# Substitutions in a nanobody designed against PqqD

The target is PqqD from Alphaproteobacteria, a small protein of pyrroloquinoline quinone biosynthesis, and the binder is a 112-residue nanobody. All structures and outcomes here are computed; none is measured.

Target sequence: MIRQSKFVFVVANQDIVFEEFDGEYVILNLASGEYHAVDGSAALIWKLLMDGVCPKSILDTFEAHPNLRVNQIEAFVANLVSKGLIKASDGLDDKVLPNDGKAELLALTTAPKTDMFDDLADLILADPIHDVEEEAGWPVRKPE

Starting nanobody: EVQLVESGGGLVQAGGSLRLSCVASGITVEDYWLAWYRQPPGNERDWVATIFDDSPNYADSVKGRFTVSRDNAKNTLYLQMNSLEPEDTATYYCWDMQDDIWGQGTLVTVSS

Predicted complex (target, then binder):
């Protein structure tokens, strides 16, 4: 009997939203105004986690993985938790890792990571109504 | 509130054995994604082992020498360390990966 993990990962709270663009994800934290770009290996793992796939089944794919080690995946997931993007939830049934998802995981060659950006933070946090009234278009981004 | 308390560290001769304990509260070790990490003096924390359900995974450097287990009745995670080498000298930490909570660590010193 496969003993299912008693949790899946879900977005941490209502302030965390994400969208998929051309196989990649942007994860926006509405409370901080920060967003995170996930692509490649990170995008695949993010998709599987947000689909409610059993986290253990994802990790088990990396136990004897040709290119990556399980701790690199664990570090990525831990980073998502520490950044307040995801949390464990025990109120949902987990899903079996689909065969095509497993094949995609086995094909990965680079460690997953996120890139954090805050160039939209001024729009989201400071004065959204003021910014909208002052500009005919969208707020100007600035790097930080 | 989640708390993890490691114990069992100490001084041991090379080739010896030591068992570390991580007593948990606020979580149930049976159901949690838990790990052992170690921090050698002057270095970053390195992964040692992870357990999720009953399926442990080990770093190559410790595979075959270290065993992770748990006692659900005592809510305790164990790390059995055999055939210890001086390179195993480190502070060992228990980590709850789901909540990102670390224990305080327990020092293991392996003398040659």
């Amino acid at each position: 009997m496969i003993r299912q993990s008693k949790f899946v990962f879900v977005v941490a709270n209502q302030d965390i939203v994400f969208e998929e663009f051309d196989g990649e994800y942007v994860i926006l934290n509405l409370a901080s105004g920060e967003y995170h770009a996930v692509d490649g290996s990170a995008a695949l793992i993010w998709k599987l986690l947000m689909d409610g796939v059993c986290p253990k089944s994802i990790l088990d794919t990396f136990e004897a993985h040709p290119n990556l080690r399980v701790n690199q995946i664990e570090a990525f997931v831990a980073n998502l938790v520490s950044k307040g993007l995801i949390k464990a939830s025990d109120g949902l049934d987990d899903k079996v890792l689909p065969n095509d998802g497993k094949a995609e995981l086995l094909a990965l060659t680079t460690a997953p990571k996120t890139d954090m950006f805050d160039d939209l933070a001024d729009l989201i946090l400071a004065d959204p109504i003021h910014d909208v009234e002052e500009e005919a278009g969208w707020p100007v981004r600035k790097p930080e | 509130e989640v708390q993890l308390v490691e114990s069992g560290g100490g001084l041991v001769q090379a080739g010896g054995s030591l068992r570390l304990s991580c007593v948990a509260s606020g979580i149930t070790v049976e159901d949690y994604w838990l790990a052992w990490y170690r921090q050698p003096p002057g270095n970053e924390r390195d992964w040692v082992a992870t357990i999720f359900d009953d399926s442990p995974n080990y770093a190559d450097s410790v595979k075959g020498r270290f065993t992770v287990s748990r006692d659900n009745a005592k809510n305790t995670l164990y790390l059995q360390m055999n055939s210890l080498e001086p390179e195993d000298t480190a502070t060992y930490y228990c980590w709850d990966m789901q909540d990102d909570i670390w224990g305080q660590g327990t020092l293991v010193t392996v003398s040659s």

The site on the target spans two helical stretches, Pro55 to Glu63 and Val70 to Ser82, with the nearby Phe7 and Phe9. Numbering is sequential along each chain, not by an antibody scheme. Each mutant is built from, and compared with, the parent sequence, meaning the best design so far.

## Glu30→Tyr + Asp53→Tyr + Pro56→Arg + Met97→Lys

These substitutions together lower predicted affinity. In the parent, Asp53 of CDR2 lies against target Arg3 and Lys56, and Met97 of CDR3 against target Ala78, while binder positions 30 and 56 make no lasting contact. The mutant cannot be placed reliably. Losing an acid beside basic residues could hurt, as could a charge beside alanine, but neither is isolated.

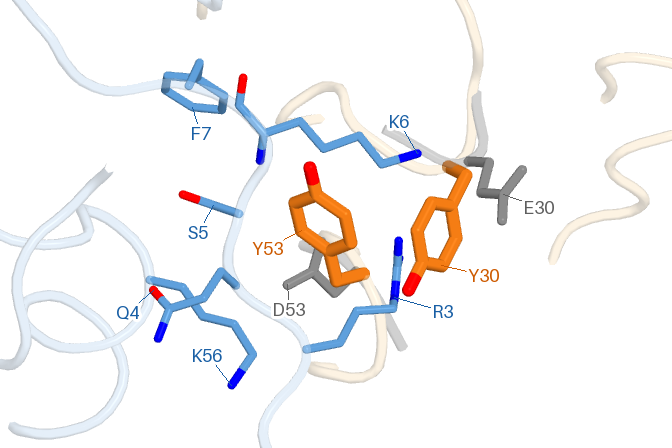
Asp53→Tyr and Glu30→Tyr overlaid on the parent's pose near target Arg3, Phe7 and Lys56, with old side chains gray, new ones orange and target residues blue. The close-ups each come from a single predicted structure, whose polar contacts are dashed; the text goes by what most predictions agree on, which may be fewer bonds.

## Trp33→Val

The Trp33→Val variant is predicted to perform worse than the parent sequence. This CDR1 indole spans target Phe7, Phe9, Leu59, Glu74 and Val77, and with valine no convincing pose emerges. Presumably valine is too short to cover that largely hydrophobic patch.

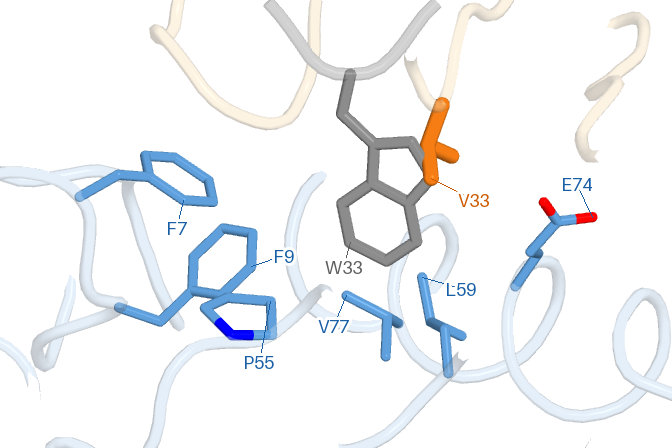
Trp33→Val with target Phe7, Phe9, Leu59, Glu74 and Val77.

## Asp100→Asn

Asp100→Asn greatly improves predicted affinity. The CDR3 aspartate only grazes target Val81, whereas asparagine rests against it and hydrogen-bonds to its backbone. The likely explanation is that an amide can donate a hydrogen bond and carries no charge to bury. This mutant becomes the parent.

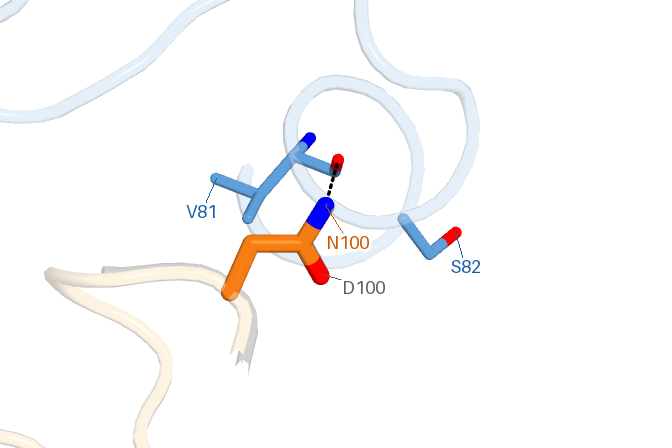
Asp100→Asn beside target Val81 and Ser82, with the old binder overlaid on the new pose.

## Asp31→Asn + Phe52→Met + Asp53→Ser + Asn57→Lys

Given these substitutions, the model expects much weaker binding, and it finds no dependable pose. In the parent's CDR2, Phe52 covers target Phe7, Lys56 and Leu59, and Asp53 meets Lys56. Binder Asp31 brushes target Ser5, and binder Asn57 skims target Val70, Asn71 and Glu74. Removing the aromatic ring is a plausible culprit, though unproven.

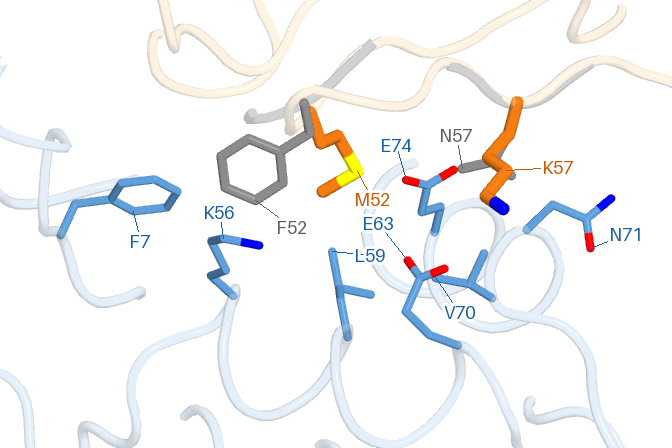
Phe52→Met and Asn57→Lys overlaid on the parent's pose near target Phe7, Lys56, Leu59 and Glu74.

## Ser55→Leu + Met97→Ile + Asn100→Tyr

The binder bearing this set outperforms the parent in the prediction. Leu55 reaches target Asp60, where serine had no stable partner, and Ile97 adds target Glu74 to the contact with Ala78. Tyr100 gives up the bond to target Val81 and lies against Ala78 and Ser82.

The pose shifts, and binder Trp33 and Thr50 now hydrogen-bond to target Glu74. Binder Trp95 leaves target Val81 and Ser82, and binder Gln98 loses a backbone bond to target Ala88. The gains apparently outweigh the losses, and all three substitutions carry forward.

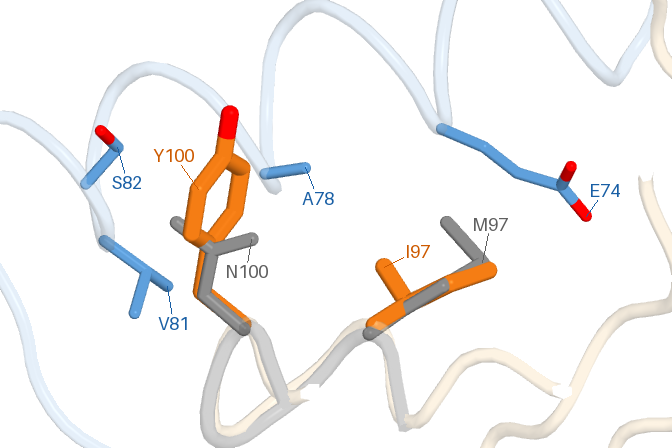
Asn100→Tyr and Met97→Ile near target Glu74, Ala78, Val81 and Ser82, with the old binder overlaid on the new pose.

## Phe52→Trp + Pro56→Ile + Gln98→Thr + Tyr100→Asn

According to the model, this combination likely enhances binding. Trp52 keeps phenylalanine's contacts with target Phe7, Pro55, Lys56 and Leu59, though not Ser5. Thr98 retains target Phe7 but loses Phe9, and Asn100 restores the bond to the target's Val81 backbone. Ile56, like proline, has no regular partner.

In the shifted pose, binder Trp33 reaches target Ala78, and binder Asp54 forms a salt bridge with target Lys56, albeit near the like-charged Asp60. No substitution can be credited alone, and all four enter the parent.

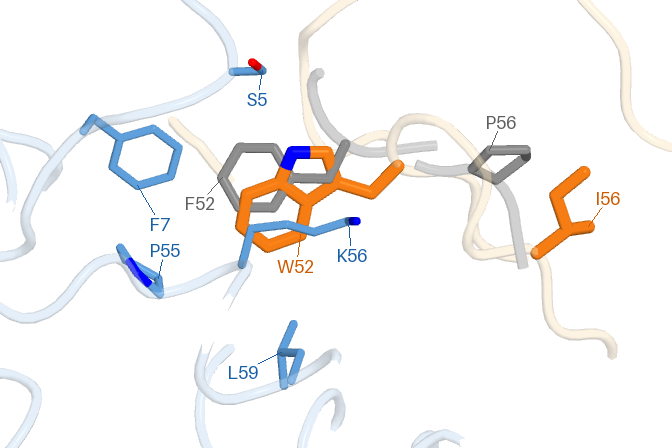
Phe52→Trp and Pro56→Ile with target Phe7, Pro55, Lys56 and Leu59.

## Thr28→Asp

Thr28→Asp keeps predicted affinity at about the parent's level. Neither side chain at this CDR1 position engages the target steadily, which probably explains the indifference. Threonine stays.

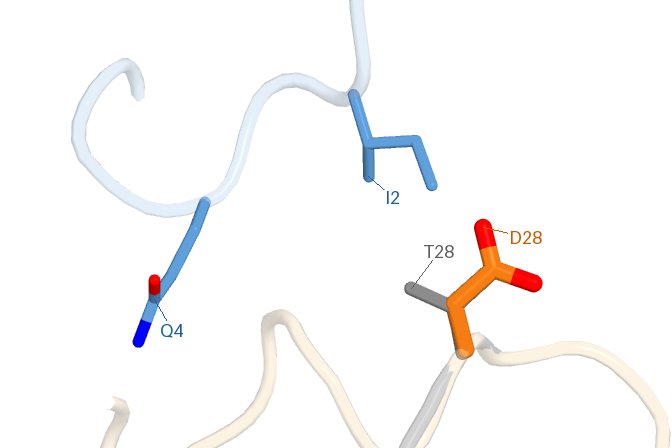
Thr28→Asp near target Ile2 and Gln4.

## Leu55→Ser

The Leu55→Ser variant is predicted to perform far worse than the parent. Leucine by now nestles among target Leu59, Glu63, Val70 and Glu74, while serine only brushes Lys56 and Glu63. The pose moves, breaking binder Asp54's salt bridge and binder Trp33's contact with target Ala78. New contacts from binder Tyr32 and Asp99 to target Arg3 do not compensate. Leucine's nonpolar bulk seems to hold CDR2 in place.

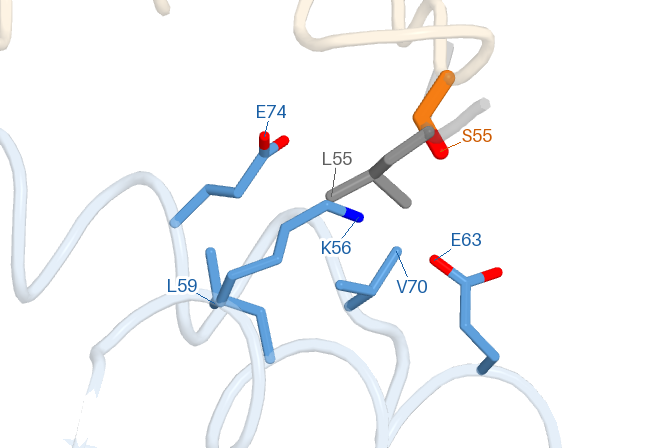
Leu55→Ser with target Lys56, Leu59, Glu63, Val70 and Glu74.

## Thr50→Met

Thr50→Met weakens predicted affinity. Methionine still touches target Glu74 but lacks the hydroxyl that bonded to it, and binder Trp33 loses its own bond to that carboxylate. Binder Ile97 picks up target Val81, but the polar contacts appear to be worth more.

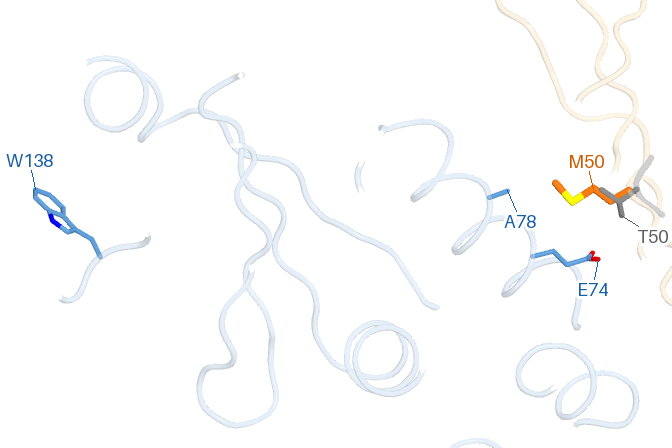
Thr50→Met with target Glu74, Ala78 and Trp138.

## Thr28→Ile + Leu55→Ser + Ile97→Met + Thr98→Gln

Here the model expects sharply diminished binding. Ser55 trades leucine's packing for a hydrogen bond to target Glu63, and Ile28 grazes target Arg3. Met97 keeps target Ala78, and Gln98 regains the backbone bond to target Ala88. As the pose shifts, binder Trp33 and Thr50 lose their bonds to target Glu74. Since Leu55→Ser is so costly alone, it could account for much of the decline.

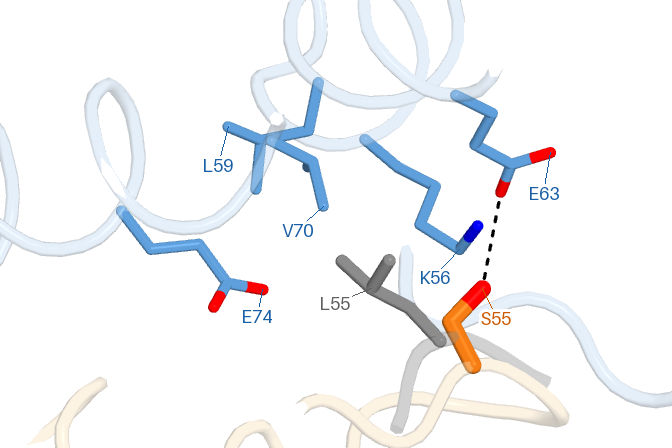
Leu55→Ser among target Leu59, Glu63, Val70 and Glu74.

## Thr50→Ser + Asp53→Gly + Asp54→Val

This mutant is predicted to underperform the parent by a wide margin. Ser50 preserves the hydrogen bond to target Glu74, though not threonine's packing. Gly53 drops a slight contact with target Lys56, and Val54 abolishes the salt bridge to it. The pose shifts, taking binder Trp33 off target Ala78. Stripping the acids beside Lys56 may be responsible, but a looser loop or the smaller residue at 50 could contribute.

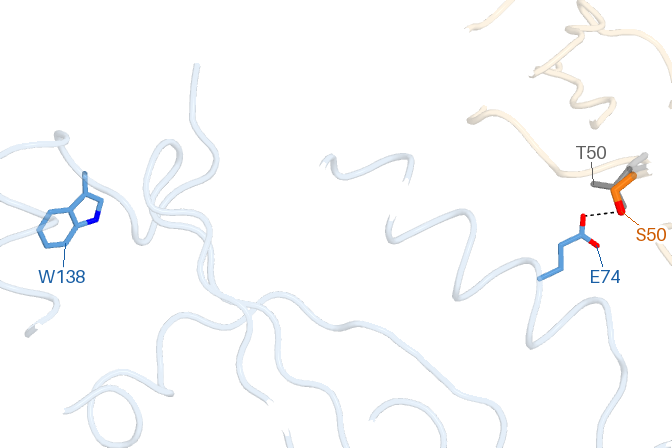
Thr50→Ser with target Glu74 and Trp138.

## Trp33→Ser + Leu55→Trp + Asn57→His

By the model's account, this set likely diminishes binding severely, leaving no trustworthy pose. It removes the indole at binder position 33, enlarges the well-seated Leu55, and replaces Asn57, which contacts target Asn71 and hydrogen-bonds to target Glu74. The result agrees with Trp33→Val, but says little about the other two substitutions individually.

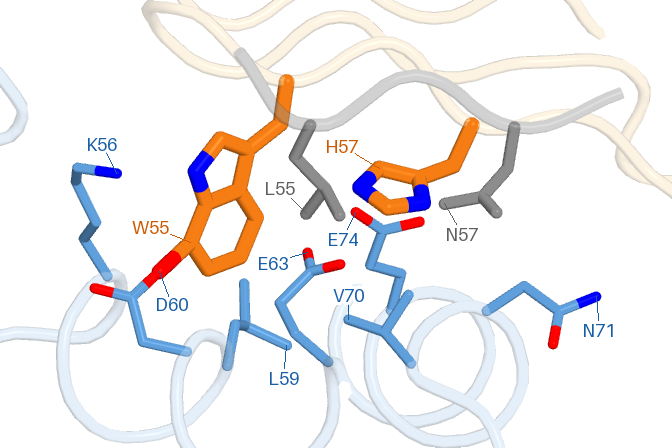
Leu55→Trp and Asn57→His near target Leu59, Glu63, Val70, Asn71 and Glu74.

## Trp52→Ala + Ile97→Val + Asn100→Asp

These substitutions lower predicted affinity steeply, and the complex is again poorly defined. Alanine cannot span the target surface from Phe7 to Leu59 as Trp52 does, and valine shortens the side chain facing target Ala78. Asp100 reverses the earlier gain at target Val81. The changes at 52 and 100 are both reasonable suspects.

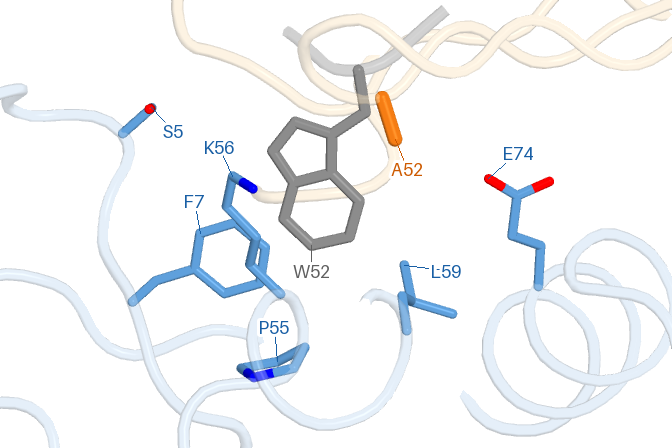
Trp52→Ala with target Phe7, Pro55, Lys56 and Leu59.

## Asp31→Glu

The Asp31→Glu variant is predicted to perform on par with the parent. The longer acid moves from target Gln4 to Ser5, while binder Thr28 meets target Ile2 and binder Tyr32 bonds to the backbone of target Arg3. These contacts near the target's N-terminus seem to add little, and aspartate stays.

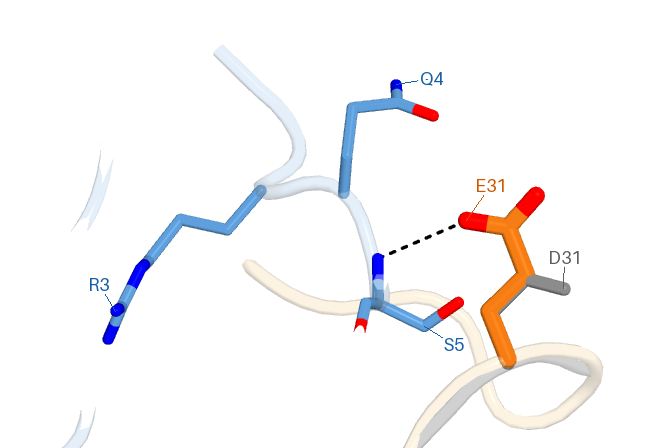
Asp31→Glu beside target Arg3, Gln4 and Ser5.

## Tyr32→His + Thr50→Ile + Asp54→Phe + Ile97→Val

This combination greatly weakens predicted affinity. His32 loses tyrosine's contact with target Gln4, Ile50 cannot hydrogen-bond to target Glu74, and Phe54 forfeits the salt bridge to target Lys56. Val97 keeps target Ala78 and adds Val81. Binder Trp33 also loses target Leu59 and its bond to Glu74, while binder Trp52 leaves target Lys56. The damage around Glu74 echoes Thr50→Met, although the blame cannot be apportioned.

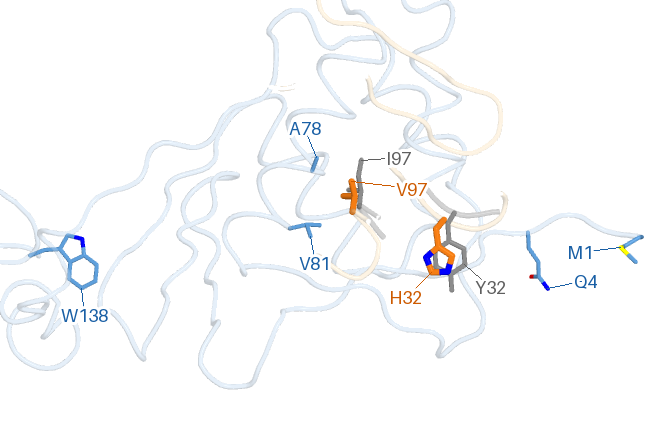
Ile97→Val and Tyr32→His with target Gln4, Ala78 and Val81.

## The resulting design

The best design carries Phe52→Trp + Ser55→Leu + Pro56→Ile + Met97→Ile + Gln98→Thr + Asp100→Asn. It is predicted to bind far better than the starting nanobody, with a confidently modelled interface.

Final sequence: EVQLVESGGGLVQAGGSLRLSCVASGITVEDYWLAWYRQPPGNERDWVATIWDDLINYADSVKGRFTVSRDNAKNTLYLQMNSLEPEDTATYYCWDITDNIWGQGTLVTVSS

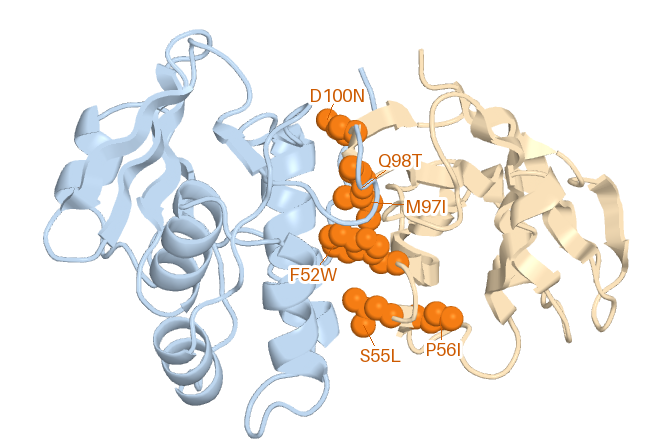
The whole final complex, target pale blue and binder pale orange, with side chains that differ from the start as orange spheres.

## What this target wants

The predictions favor large hydrophobic side chains at the center. The binder's Trp33 covers target Phe9, Leu59, Val77 and Ala78, and its Leu55 sits between target Leu59 and Val70. Each is supported by a single substitution. An aromatic residue at binder position 52, over target Phe7 and Pro55, and Ile97 against target Ala78 are supported only by combinations.

Around this core, the predictions favor matched polar groups. Target Glu74 accepts hydrogen bonds from binder Trp33, Thr50 and Asn57, and target Lys56 pairs with binder Asp54, though that salt bridge is never tested alone. Beside target Val81, binder position 100 does much better with neutral asparagine than with aspartate, and tyrosine also appears in an improved mutant.

The changes to avoid, on these predictions, are shrinking binder residues 33, 55 and probably 52, making position 50 nonpolar, and returning an acid to position 100. The single substitutions at binder positions 28 and 31, near the target's N-terminus, make little predicted difference.